Target, a Nudix hydrolase domain-containing protein from the Microgenomates group: MKMAISAGGIVIKVVEGKPHVLLIIFPDDNGLGFPKGHVKEEESYEDTALREVTEETGLKNLKVIKKLGVVTRPTVEDDGTKVEKDIHLYLMKANDYNHSEADENYDWFEIEEAINKMGFPQEAEFLKSIKSELIKV

Starting binder, a nanobody numbered sequentially along its chain: QVQLQESGGGLVQAGGSLRLSCAASGSISSMYALGWYRQAPGKQRELVAVIVSRITKYADSVKGRFTISRDNAKNTVYLQMDSLRPEDTAVYYCNAKEGPPGGLEYWGQGTQVTVSS

Co-folded model of the target and the binder:
């Protein structure tokens, strides 16, 4: 099976003392998941993650806190080809939450709600496995 | 199995409005995704609007003009189409997905929308 490499972000926001993560509707399969996109040949994974999250959400002044890991899952590319996708995920925070030009296809989910609603079980299990990283002081 | 039946299509003048309905033979409350697609002659089927959980997504060409909604008690999905343009002329299909990508997917037979200039 061919491999695709993507990078993206787990964007966190604290609301009333509870961490929330940002989920989007994926363009190609309409599932909920982390914002991400294909890594370009001359772009680092971190830079890809920042660019893709910015483009998909419109959030300004995103800051990468750390790399959280890699999720591997199957997907179907635009041309119908079945591939395995590695998704390099970074923890991010936004310094402002103005949602002026962003796609309306995202929202903030409490961690347990996000785990229950994600479209890919591999991404949900990843979120579950790093949940403690999102609630540390 | 779930059957989907679209209605509400027809002929309308540019600038007009239509409301499409999609009646489901079973409960839609547990569906992962509910959506509308369209296909014009000689073109590929394209996404118009979708609901996944509390998030909606619209094709750029219809943003601000179309609104997807659902009524779980009536097992019905709606597409309110305002400010219609001749370019919106197509067969409109209702779609429902039981689970994440790769799960069971259901399609209606379609309803024709024709927008005259």
């Amino acid at each position: 099976m061919k491999m695709a490499i993507s990078a993206g972000g787990i964007v966190i926001k604290v609301v009333e003392g509870k961490p929330h993560v940002l989920l989007i509707i994926f363009p190609d399969d309409n599932g909920l998941g982390f914002p991400k996109g294909h890594v370009k040949e001359e772009e680092s994974y971190e830079d890809t993650a920042l660019r893709e999250v910015t483009e998909e959400t419109g959030l300004k002044n995103l800051k990468v806190i750390k790399k959280l890991g890699v999720v591997t899952r199957p997907t179907v590319e635009d041309d119908g080809t079945k591939v395995e996708k590695d998704i390099h995920l970074y923890l991010m925070k936004a310094n402002d939450y103005n949602h002026s030009e962003a796609d309306e296809n995202y929202d903030w989910f409490e961690i347990e709600e996000a785990i229950n609603k994600m479209g890919f079980p591999q991404e949900a299990e990843f979120l579950k496995s790093i949940k403690s990283e999102l609630i540390k002081v | 199995q779930v059957q989907l039946q679209e209605s509400g299509g027809g002929l309308v003048q540019a600038g007009g409005s239509l409301r499409l309905s999609c009646a489901a033979s079973g409960s839609i409350s547990s569906m992962y995704a509910l959506g509308w697609y369209r296909q014009a002659p000689g073109k590929q089927r394209e996404l118009v609007a979708v609901i996944v959980s509390r998030i909606t997504k619209y094709a750029d060409s219809v943003k601000g003009r179309f609104t997807i909604s659902r009524d779980n008690a009536k097992n019905t999905v709606y597409l309110q189409m305002d400010s219609l343009r001749p370019e919106d002329t197509a067969v409109y299909y209702c779609n429902a997905k039981e689970g994440p990508p790769g799960g069971l997917e259901y399609w209606g037979q379609g309803t024709q929308v024709t927008v005259s200039s």

The site spanned the target's strand residues I25, N30–L32 and Y106–F109, helical E113, K117 and P121, and nearby loops. The binder approached it through all three CDRs and some framework residues. All structures and binding outcomes here were computed, not measured. Swaps always name binder residues, and the starting binder served as the first working design.

In design 1, A33H with I55V was a large predicted loss for binding. No reliable pose emerged. In CDR1, A33 had made no steady contact, whereas I55 in CDR2 had nestled against target I25, N105, Y106, D107 and F109. The shorter valine may have underfilled that patch, or histidine may have crowded its surroundings.

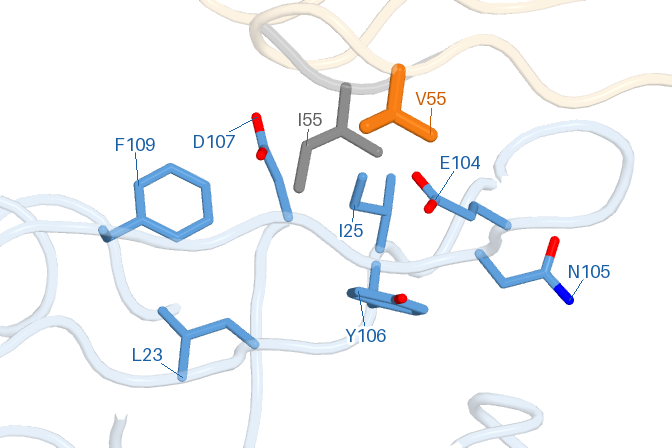
I55V near target I25, Y106 and F109, with the old side chain gray, the new one orange and target residues blue. Only one of the repeated predictions is pictured each time, with dashes for its possible hydrogen bonds; some don't hold up in repeat predictions, and the text doesn't count them.

Design 2 (Y32L, R54H, K57V) was set against the working design, and its predicted binding was far inferior. Its placement was uncertain. The swaps removed Y32, which hydrogen-bonded to the target's L32 backbone; R54, which formed salt bridges with target D107 and E113; and K57, which lay against target I25 and N105. Histidine, shorter and mostly uncharged, seemed a poor substitute beside those acids.

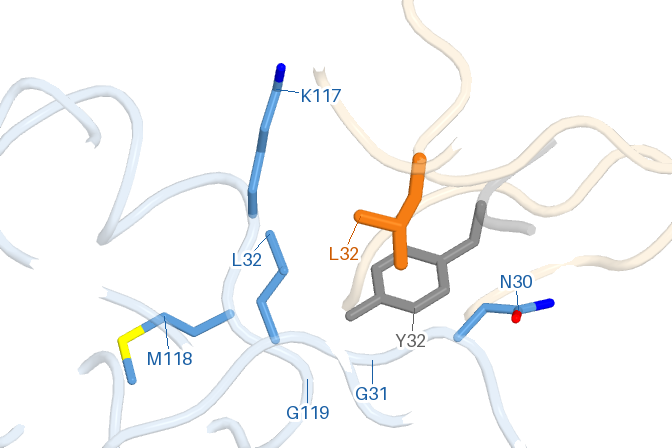
Y32L near target G31, L32 and K117.

Y32K, R54K and K97G, in design 3, were expected to weaken the complex greatly. The binder could not be placed reliably. Lysine kept the charge at 54 but lacked the aromatic ring at 32, and CDR3 lost the side chain of K97, which had hydrogen-bonded to the target's D29 backbone. No single cause could be isolated.

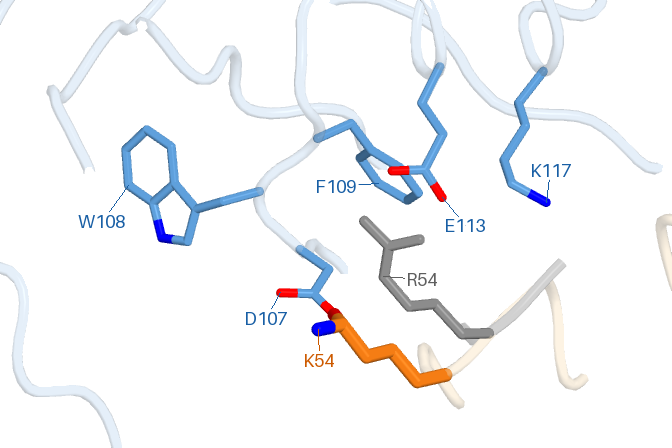
R54K near target D107, W108 and E113.

Put simply, S53T, Y58D and P101F left design 4 predicted to stick about as tightly as before. T53 traded a hydrogen bond to target K117 for contact with it and L32, while position 58 remained outside the interface. F101 reached target G119, F120 and P121 instead of proline's D29 and G31. Gains and losses may have cancelled.

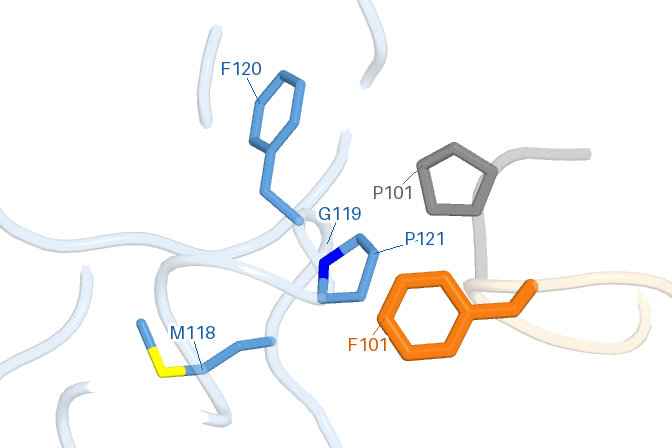
P101F near target G119, F120 and P121, with the old binder laid onto the new pose.

In design 5, I55Y with E105D was a large computed loss. No dependable pose was found. Binder position 105, in CDR3, had made no steady contact, so the likelier cause was tyrosine fitting poorly into the space occupied by I55.

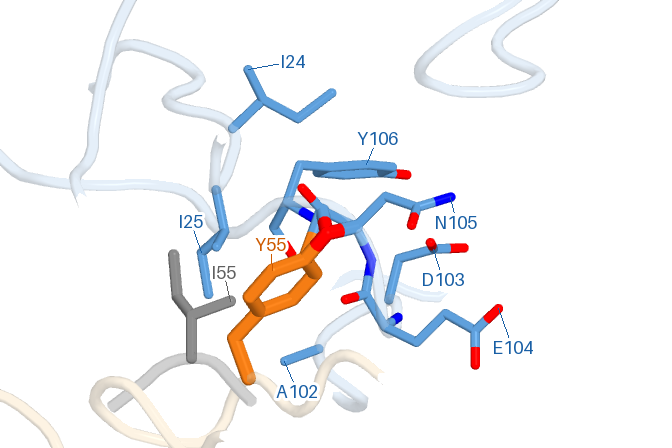
I55Y near target I25, N105 and Y106.

Design 6 (I55T, P101T) was compared with the working design, and its modelled binding was much poorer. T55 kept target I25 and Y106 but lost N105, D107 and F109, while T101 only grazed target G119 and P121. Small, polar threonine probably covered these surfaces poorly.

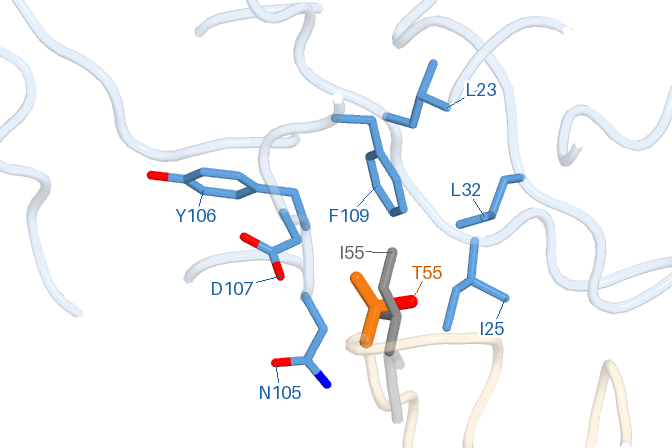
I55T near target I25, Y106 and F109.

V52I, K57Y and P101I, in design 7, were expected to strengthen the complex. I52 added target G31 to valine's I25, N30 and L32. Y57 kept target I25 and exchanged N105 for P27, which framework L47 now also met. I101 shifted to target G119 and F120. Added nonpolar contact plausibly outweighed the loss of S53's hydrogen bond, though no swap could take sole credit. This became the working design.

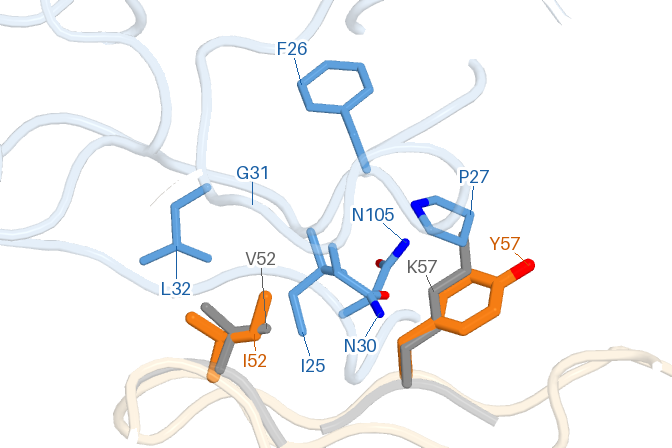
V52I and K57Y near target I25, P27 and L32.

With T56M and P100T, design 8 was predicted to hold the target about as tightly as the working design. M56, like threonine, merely brushed target I25 and N105, and T100 rested on target G119 as proline had. Neither swap found new partners, and neither was kept.

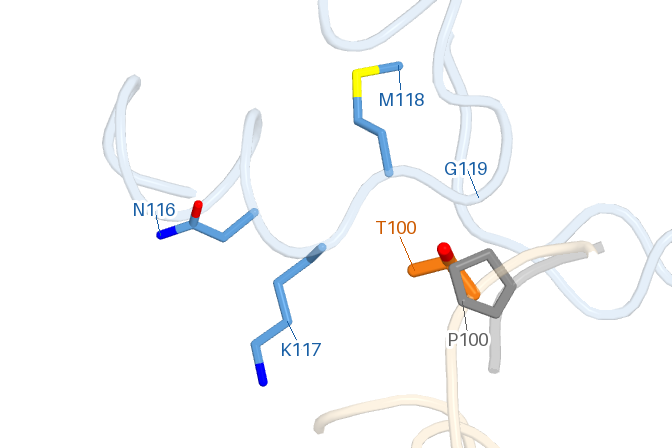
P100T near target K117 and G119.

In design 9, I55T, T56N and Y57K amounted to a large predicted loss. The pose was unresolved. Polar side chains replaced both the isoleucine beside target I25 and F109 and the ring against target P27, probably stripping CDR2 of much of its nonpolar grip.

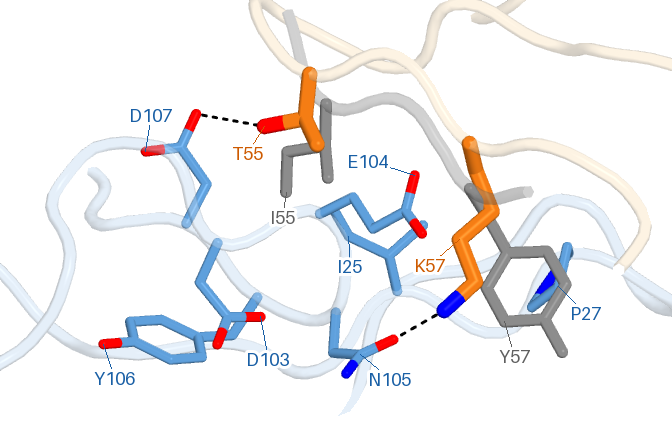
I55T and Y57K near target I25, P27 and Y106.

Against the working design, design 10 (Y32W, Y57K) showed far inferior computed binding. Y32 had hydrogen-bonded to the target backbone at L32 and K117; W32 only leaned on K117. K57 gained hydrogen bonds to the target's F26 and P27 backbone, but nonpolar contact with P27 disappeared, including that from L47. The new bonds evidently did not compensate for the combined losses.

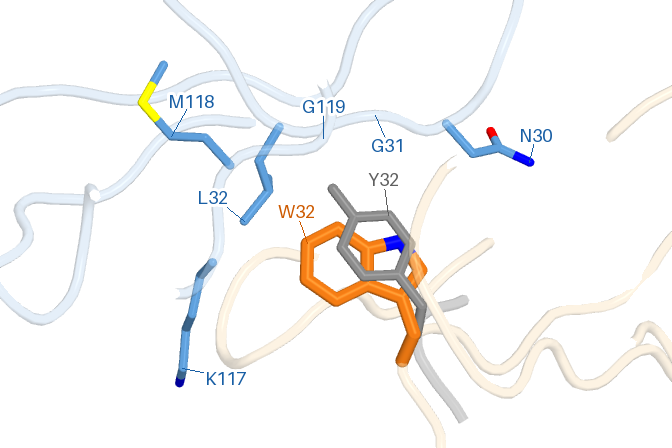
Y32W near target G31, L32 and K117.

Y32W and I52Q, in design 11, were expected to weaken the complex severely. Here W32 touched target N30, G31 and G119 and bonded to the K117 backbone, but no longer to L32, perhaps for want of tyrosine's hydroxyl. Polar Q52 kept target G31 and L32 but lost I25 and N30.

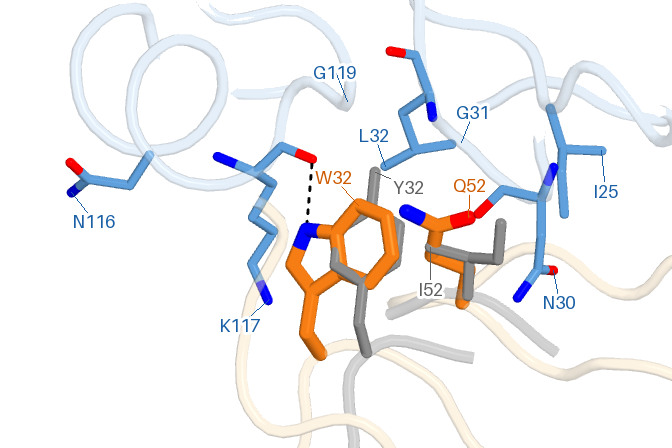
Y32W and I52Q near target I25, L32 and K117.

I52V and P100V made design 12 stick more tightly in the prediction. The restored V52 kept target I25 and L32 while giving up N30 and G31, and V50 regained target N30. V100 extended beyond target G119 to D29 and F120, and Y32 also reached G119. The broader CDR3 contact offered a plausible explanation, although the swaps were not separated. This became the working design.

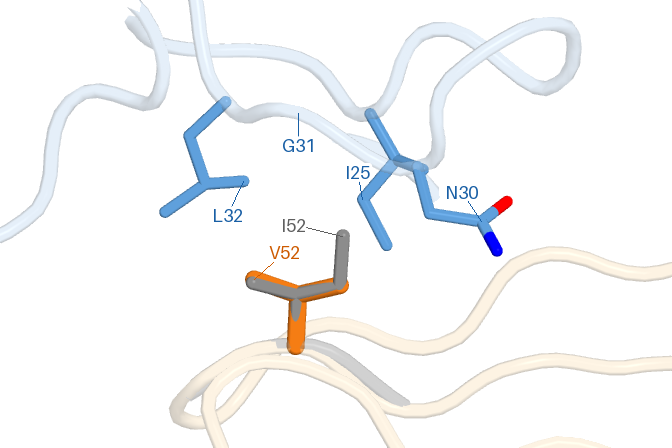
I52V near target I25, N30 and L32.

In design 13, R54K with T56Y was a predicted loss for binding. K54 retained the salt bridge to target E113 and the hydrogen bond to the W108 backbone, but touched D107 without pairing with it. Arginine's broad charged group probably spanned both acids better. Y56 stayed peripheral, and K97 lost its bond to target D29.

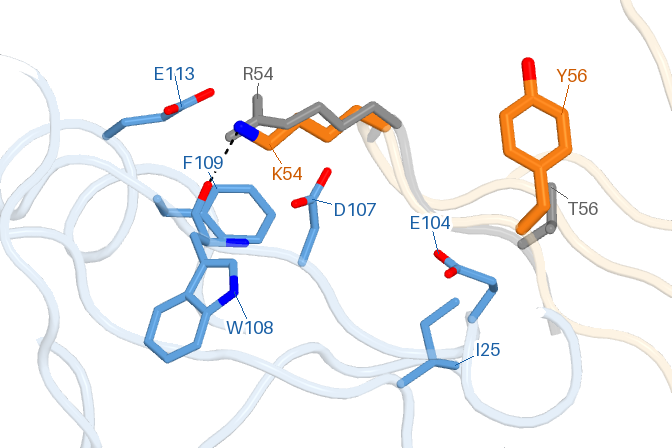
R54K and T56Y near target D107, E113 and E104.

The modelled binding of design 14 (Y32F, I55R) fell far below that of the working design. No trustworthy pose was obtained. Phenylalanine lacked the hydroxyl that probably supplied part of Y32's hydrogen bonding, and arginine brought a long, charged chain to the patch around target I25 and F109. Either could have been responsible.

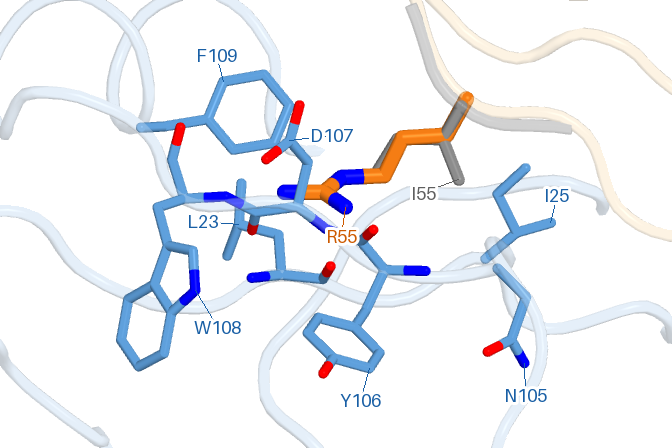
I55R near target I25, Y106 and F109, with the variant laid onto the earlier design's pose.

A33E, V52F and Y57V, in design 15, were expected to destabilize the complex greatly. Its geometry remained uncertain. A charge replaced the alanine skimming target N30, a bulky ring replaced the valine against target I25 and L32, and position 57 lost its ring beside target P27. Crowding and lost contact were both possible.

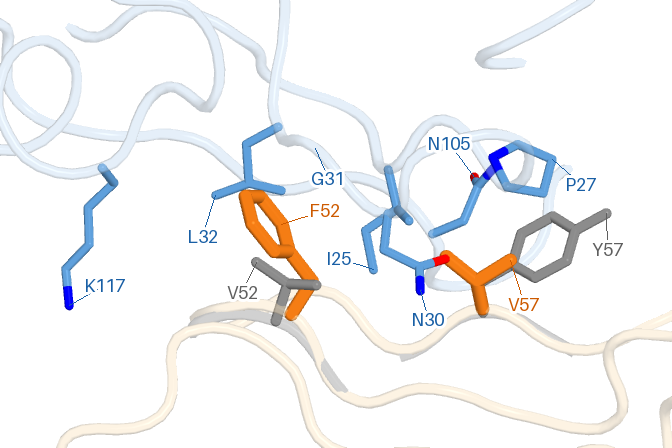
V52F and Y57V near target I25, P27 and L32, with the variant laid onto the earlier design's pose.

Y32Q, T56H and I101Y left design 16 predicted to stick less tightly. Q32 lost tyrosine's backbone hydrogen bonds and only skimmed target K117, while H56 stayed marginal. Y101 moved from target F120 to G119 and P121. V100 also lost target D29 and F120, and I55 lost F109, suggesting a general loosening.

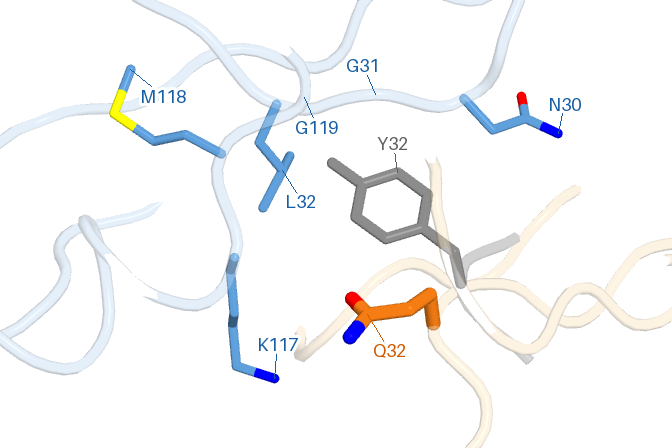
Y32Q near target L32, K117 and G119.

In design 17, V50S, V52K and K97Q were a large computed loss. No credible placement resulted. V50 had rested against target N30, and K97 had bonded to the D29 backbone. Lysine at 52 would have put a charge beside nonpolar target I25 and L32, a plausible but unisolated cause.

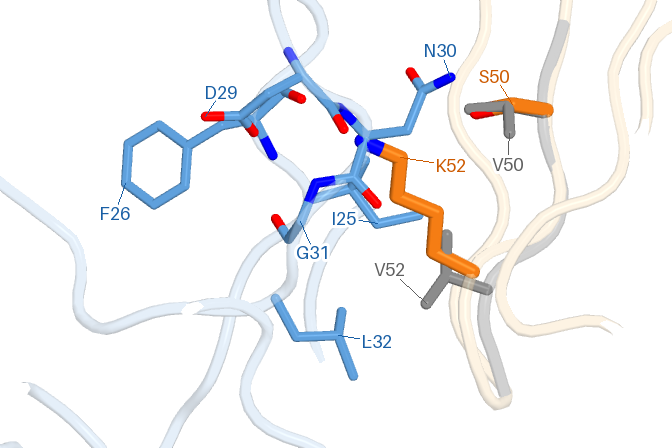
V52K and V50S near target I25, N30 and L32, with the variant laid onto the earlier design's pose.

Design 12 was the best overall. It differed from the start by K57Y, P100V and P101I, and had a confidently modelled interface and far better predicted binding: QVQLQESGGGLVQAGGSLRLSCAASGSISSMYALGWYRQAPGKQRELVAVIVSRITYYADSVKGRFTISRDNAKNTVYLQMDSLRPEDTAVYYCNAKEGVIGGLEYWGQGTQVTVSS

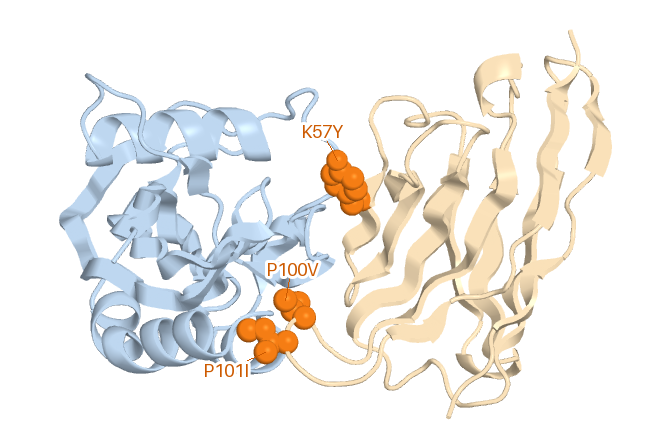
The final complex, with the target pale blue, the binder pale orange and side chains differing from the start as orange spheres.

For this target, the predictions favored a largely nonpolar CDR2: valine or isoleucine at 52 against target I25 and L32, isoleucine at 55 against I25, Y106 and F109, and tyrosine at 57 against I25 and P27. In CDR3, they favored branched nonpolar residues at 100 and 101, near target G119 and F120. The preferred polar anchors were Y32, bonding to the target backbone, and R54, pairing with target D107 and E113. Binder Y37, K63 and K97 added links to target N30, D103 and D29, respectively, while positions 53, 56 and 58 tolerated the swaps in the neutral designs.

The predictions disfavored replacing Y32, R54 or I55, and placing polar or aromatic side chains at 52. Because every design combined swaps, these preferences remained inferences from recurring patterns.